Substitutions in a nanobody designed against a Ralstonia protein

The target was a probable signal peptide protein from Ralstonia, with the sequence: MKLYAFHRAGRIALIAGSLLAIGQSASSYAAASAPVVPEGYVYRDQLVANASAHCVSIDFKLLSGKTETRHFVDDSYVVLEAKNLGVHYKTANVTFYKSDTQCSGEVLKTKPDVDVSGRFIVFSTSDAS

The starting binder was a nanobody of 124 residues, numbered sequentially rather than by an antibody scheme: EVQLVESGGGLVQPGGSLRLSCAASGFSFSSFTNIGWVRRAPGKGEELVARIRASGGDTSYADSVKGRFTISADISKNTAYLQMNSLRVEDTAVYYCARVLGGTGIDDVLYLYWGQGTLVTVSS

The site lay mainly on strands, taking in the target's N-terminal segment and its residues A49, A51, D74 to Y77 and V122. Binder R51 and R99 formed salt bridges with target D75, and binder N34 hydrogen-bonded to it. The third complementarity-determining region (CDR3) supplied most other contacts. All structures and binding effects described here came from computational prediction, not from experiment. Each mutant was built on, and compared with, the best design so far, termed the working design.

Modelling suggested that G102F, D108G and Y111R, all in CDR3, together enhanced recognition of the target. The pose shifted, and the backbone hydrogen bond of binder residue 102 moved from target D75 to Y77, which also gained one from binder T104. Binder residues 108 and 111 lost their backbone bonds to target H7 and A5. Pairing with the target's Y77 strand may have outweighed these losses, although no substitution was isolated. All three were carried forward.

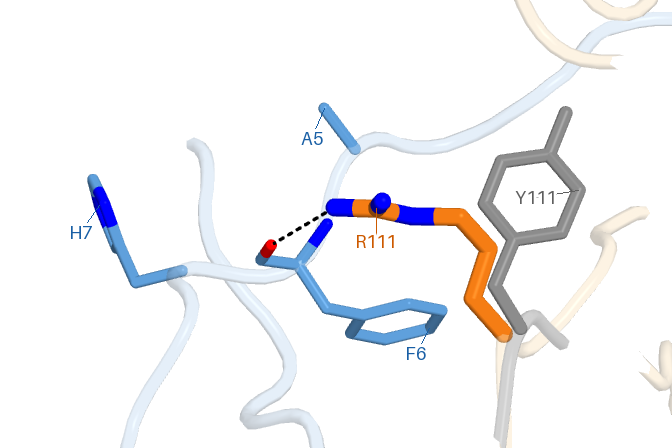
Y111R beside target A5, F6 and H7, with the old side chain gray, the new one orange and target residues blue. Here and below, any dashes link polar atoms that lie close in one sampled model; the text goes by what most predictions agree on, which may be fewer bonds.

The CDR3 mutant R99L/L101H/I106Y was compared with the working design, and its predicted binding was far worse. R99 had formed a salt bridge with target D75, while L101 had rested against target A49, D75 and S76, and I106 against target Y77 and V79. No reliable pose emerged, but losing the positive charge beside the aspartate was a plausible cause.

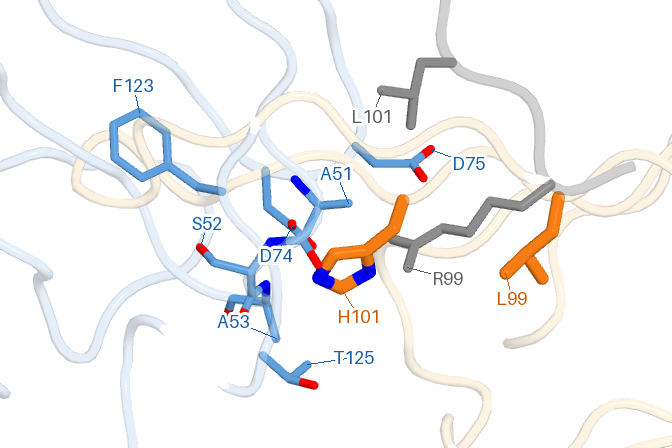
L101H and R99L, laid onto the earlier pose, near target A51, D74 and D75.

The computed affinity of I106L/D107T/L110N sank far below that of the working design. The mutant could not be placed with confidence. Binder D107 had made no steady contact, whereas I106 had covered target Y77 and V79, and L110 had sat among target F6, L47 and Y77. A polar asparagine probably suited this hydrophobic patch poorly, though the reshaping at 106 may have contributed.

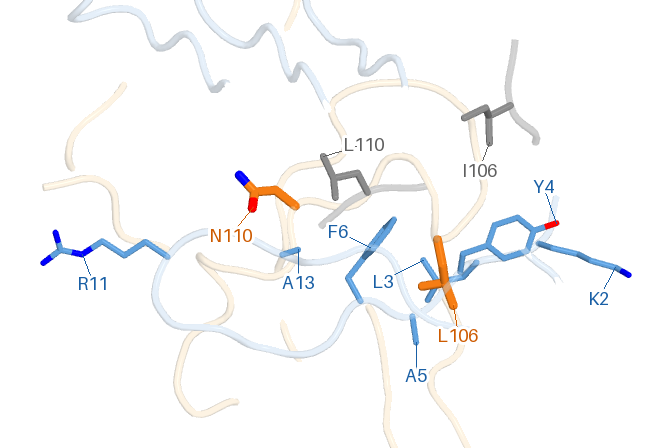
L110N and I106L, laid onto the earlier pose, near target Y4, A5 and F6.

The predicted effect of R99N alone on binding was strongly negative. The arginine had lain against target A51 and paired with target D75, and without it the pose became uncertain. Asparagine is polar but short and neutral, which suggested that this position needed reach and positive charge.

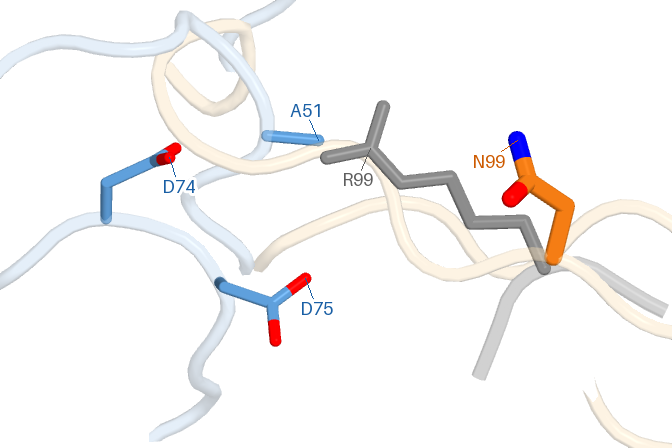
R99N, laid onto the earlier pose, with target A51, D74 and D75.

The model indicated that R111M improved recognition. The arginine had only grazed target F6, and the methionine likewise grazed target A5, in a shifted pose where binder R99 no longer rested on target A51. These contacts did not explain the gain, although an uncharged side chain may have suited the nonpolar surroundings. R111M joined the working design.

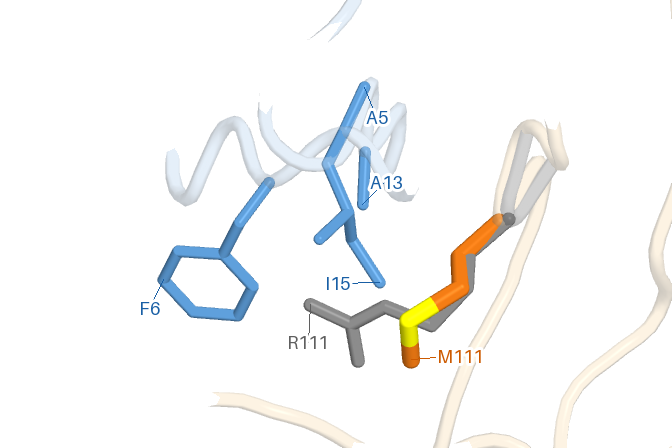
R111M with target A5, F6, A13 and I15.

When F32R/L101S/G103S was set against the working design, its modelled binding was much worse. In CDR1, R32 gained a hydrogen bond to the backbone of target D74, and in CDR3, S103 settled against target Y77. However, S101 kept only target S76 of the leucine's partners, and binder T104 lost its backbone bond to target Y77. The new contacts apparently could not compensate.

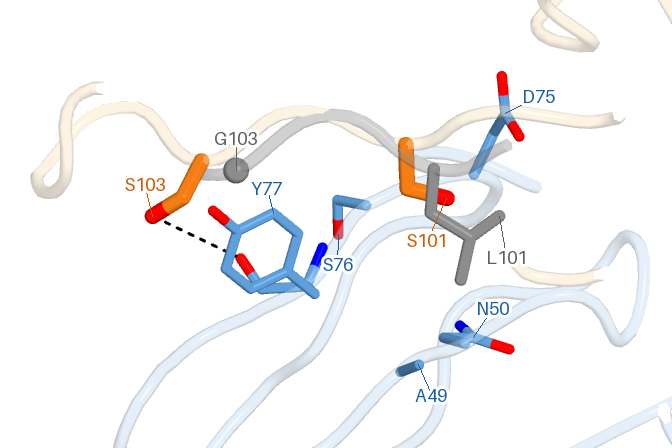
L101S and G103S with target A49, D75, S76 and Y77.

With L112I, affinity was expected to fall below that of the working design. The leucine had brushed target A49, A51 and V122, whereas the isoleucine sat more firmly on V122. The pose shifted and added contacts elsewhere, including a bond from the backbone of binder G108 to target Y77, so the contacts did not account for the decline.

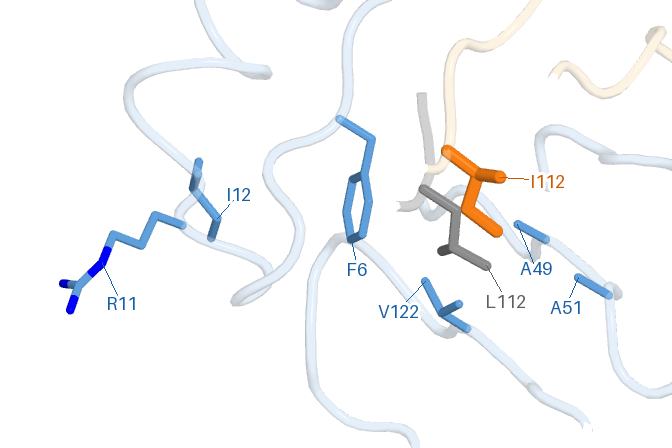
L112I with target A49, A51 and V122.

The combined effect of N34S, L101G, F102Y and G108A on computed binding was strongly negative. No dependable pose was found. Binder N34 had hydrogen-bonded to target D75, and L101 had fitted against target A49, D75 and S76. Shortening one side chain and deleting the other may have undermined this region, but the other two substitutions could not be excluded.

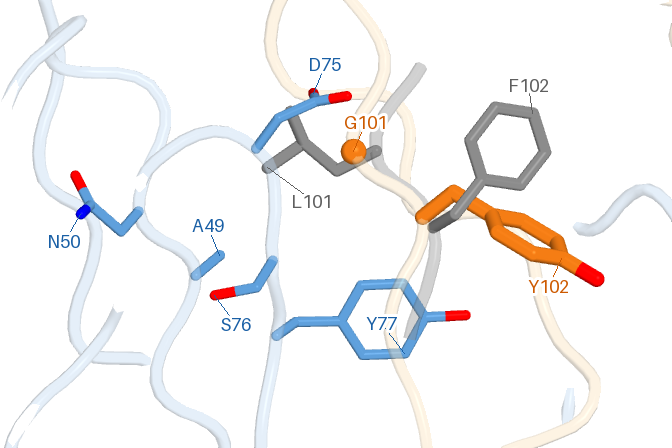
L101G and F102Y with target A49, D75, S76 and Y77.

Modelling suggested that G103K/D107R/M111T/Y113L greatly hindered recognition. The original CDR3 residues had touched the target lightly at most, and the mutant's placement was uncertain, so contacts offered little explanation. One possibility was repulsion, since binder residue 107 had lain near target K2 and now changed from negative to positive.

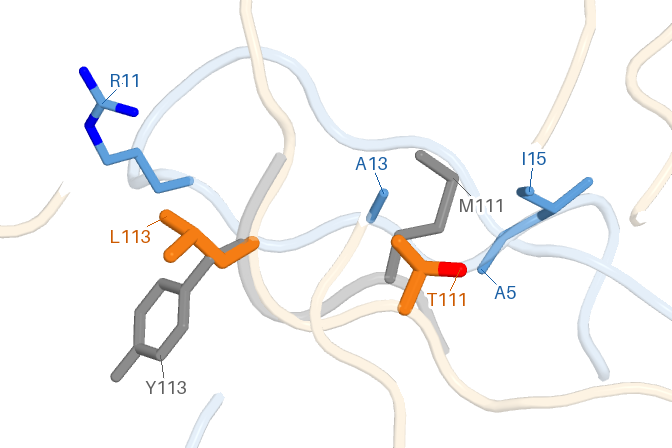
M111T and Y113L, laid onto the earlier pose, near target A5, R11, A13 and I15.

The N34G/T104G/I106F/V109T mutant was predicted to bind far worse than the working design. Binder residue 104 lost its hydrogen bonds to target S76 and Y77, residue 106 left target Y77 and V79, and residue 109 lost its backbone bonds to target L3 and A5. The shifted pose gained some contacts, but CDR3 appeared to have loosened from two target strands at once.

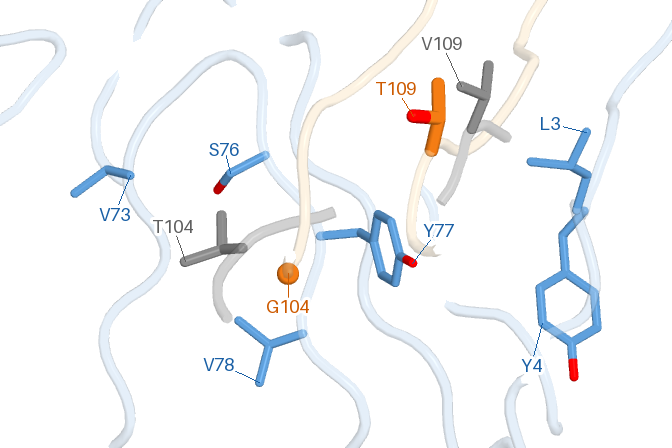
V109T and T104G with target L3, Y4, S76 and Y77.

The modelled affinity of S28T/I106L/M111F dropped below that of the working design. Binder residue 28 made no steady contact in either form. F111 gained backbone bonds with target A5 and F6, while L106 kept target V79 but lost Y77. That loss was a possible cause, as leucine and isoleucine share a size but differ in branching.

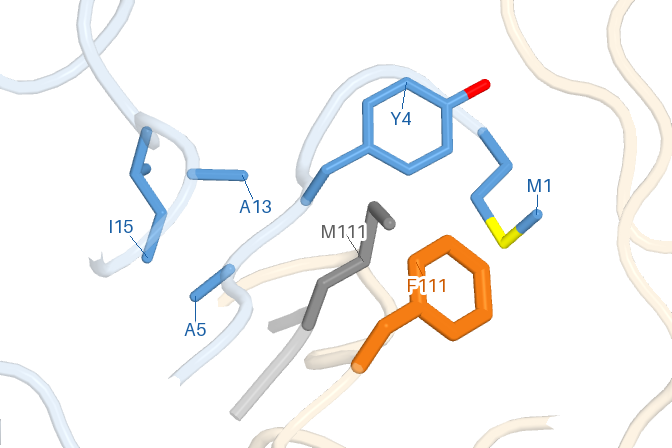
M111F with target Y4, A5, A13 and I15.

L112V had a large negative effect on predicted binding. Of the leucine's light contacts with target A49, A51 and V122, valine kept only that with V122, a small change for so large an effect. Both valine and isoleucine branch at the beta carbon, so leucine's shape may have mattered more here than hydrophobicity alone.

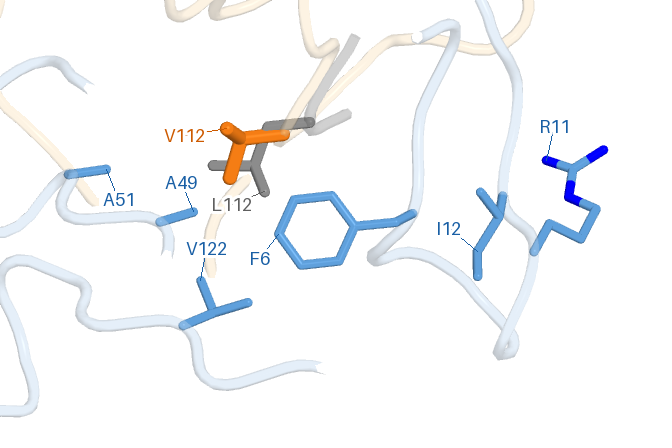
L112V with target A49, A51 and V122.

According to the model, T33I/V109G/M111Y severely impaired recognition. The complex could not be modelled reliably. Binder T33 and M111 had made only glancing contacts, but V109 had lain on target Y4 and paired with the backbone of target L3 and A5. Glycine removes the side chain and makes the backbone more flexible, which may have destabilized that pairing.

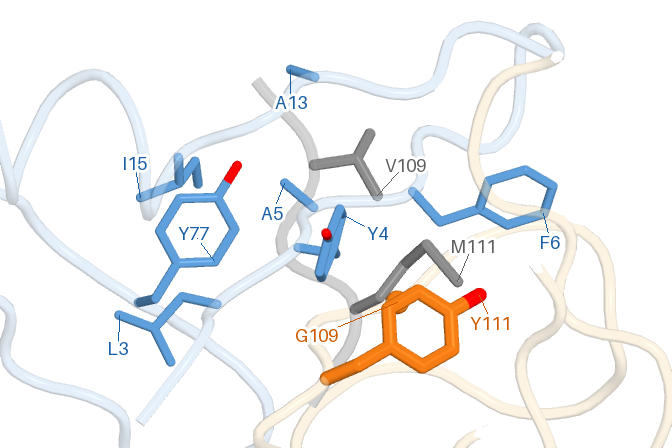
M111Y and V109G with target L3, Y4, A5 and F6.

The CDR3 mutant V100G/L101F/V109T/M111Y was assessed against the working design, and its computed binding was far worse. It yielded no trustworthy pose. Phenylalanine may have crowded the space L101 had occupied by target A49, D75 and S76, and threonine added a hydroxyl where V109 had met target Y4. The four effects could not be separated.

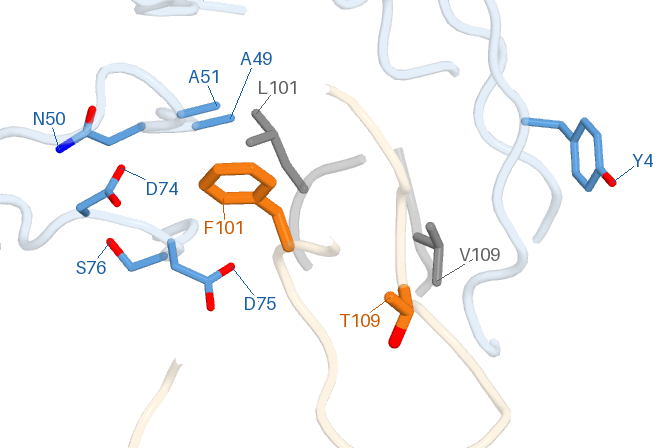
L101F and V109T with target Y4, A49, D75 and S76.

For N34H/G103M/I106R, predicted affinity fell below that of the working design. Binder H34 preserved the hydrogen bond to target D75, and M103 reached target Y77 and V79, but R106 lost steady contact with the target. Methionine from another position apparently did not replace isoleucine on this nonpolar surface.

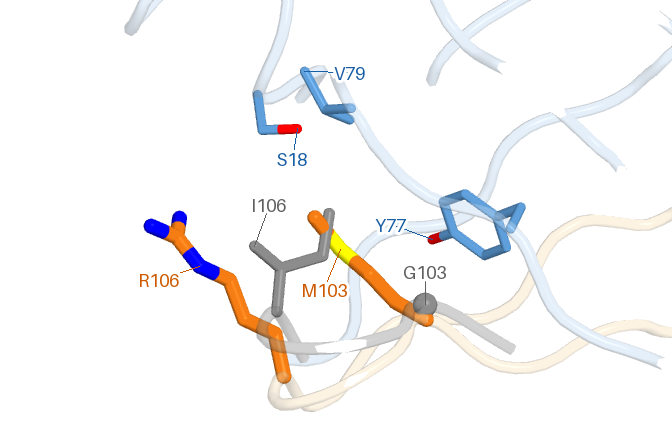
G103M and I106R with target S18, Y77 and V79.

The modelled effect of Y113E on binding was negative. Neither residue, at the end of CDR3, contacted the target steadily, so the interface gave no direct explanation. The tyrosine may have helped support the loop.

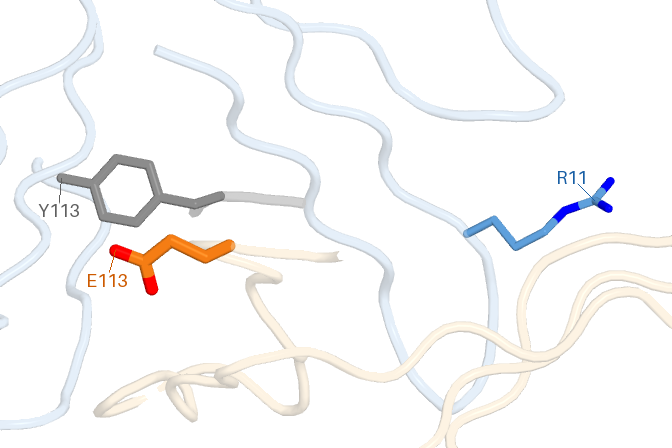
Y113E with target R11.

Modelling suggested that S30R and F32Y in CDR1, together with S55D and G57S in CDR2, enhanced recognition. R30 reached target A53, where serine had made no steady contact. F32 had skimmed target D74, D75 and D100, whereas Y32 lay against all three and hydrogen-bonded to D74, plausibly because its hydroxyl suited the acidic patch. The CDR2 positions stayed out of steady contact. As the pose shifted, binder N34 lost its bond to target D75, and binder L48 and V109 met target M1. No single substitution could be credited, and all four were kept.

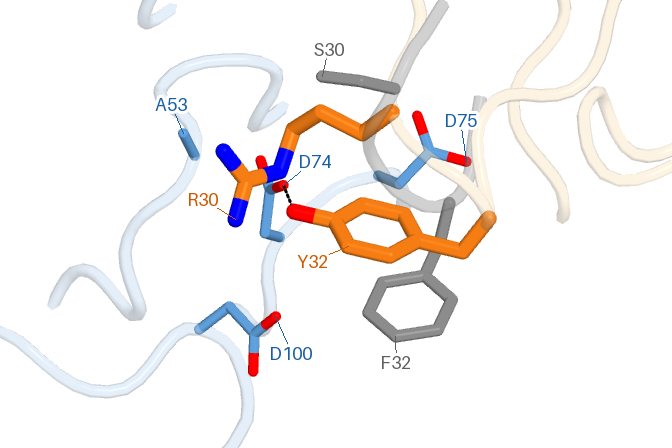
F32Y and S30R, with the old binder laid onto the new pose, near target A53, D74, D75 and D100.

The Y32F/L101F/G108E mutant was compared with the working design, and its predicted binding was far worse. Its pose was unresolved. Y32F removed the hydroxyl beside target D74, L101F again added bulk near target A49 and S76, and G108E put a charged side chain where glycine had lain close to target K2, Y4 and Y77. Any of these could have contributed.

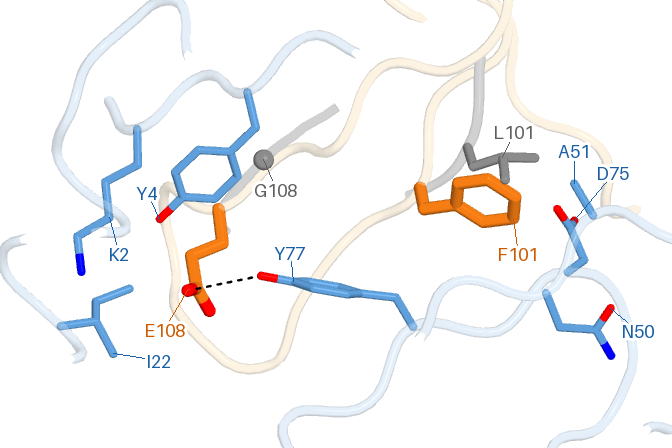
L101F and G108E with target K2, Y4, D75 and Y77.

The best design overall carried S30R, F32Y, S55D, G57S, G102F, D108G and Y111M. It was predicted to bind far better than the starting nanobody, with a confidently modelled interface, and had the sequence: EVQLVESGGGLVQPGGSLRLSCAASGFSFRSYTNIGWVRRAPGKGEELVARIRADGSDTSYADSVKGRFTISADISKNTAYLQMNSLRVEDTAVYYCARVLFGTGIDGVLMLYWGQGTLVTVSS

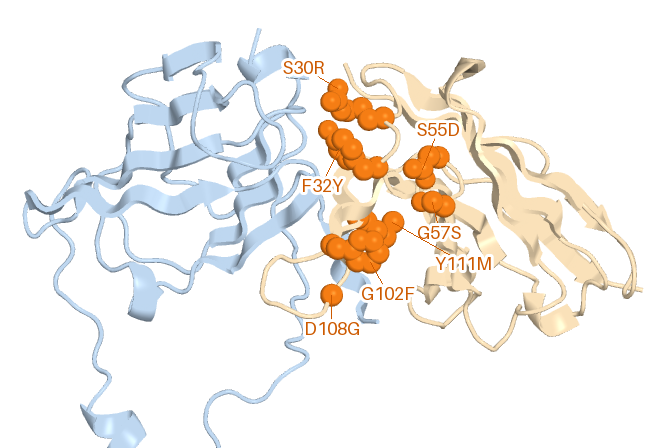
The final complex, with the target pale blue, the binder pale orange and side chains that differ from the start as orange spheres.

Taken together, the predictions favored a CDR3 that paired its backbone with two target strands, through binder F102 and T104 to target Y77, and through binder V109 and M111 to target K2 and Y4. Aliphatic binder side chains surrounded these bonds: L101 on target A49, D75 and S76, I106 on target Y77 and V79, L110 on target Y4, F6, L47 and Y77, and L112 on target V122. Binder framework residues V38, E46, L48 and W114 also lay against the target's N-terminal segment. Single substitutions gave the clearest preferences, namely arginine at 99 opposite target D75, methionine over arginine at 111, leucine at 112 and tyrosine over glutamate at 113. Support for binder R30, Y32, F102 and G108 came only from combinations.

The predictions disfavored neutralizing binder R99, beta-branching at 112 and glutamate at 113. Mutants that replaced L101, I106 or V109, or made position 110 polar, also fared worse, though always with other substitutions present. Added contacts alone did not ensure improvement. The favored binder kept the salt bridge, the backbone pairing and closely fitting aliphatic side chains, and offered a hydrogen-bonding aromatic residue to the acidic patch around target D74.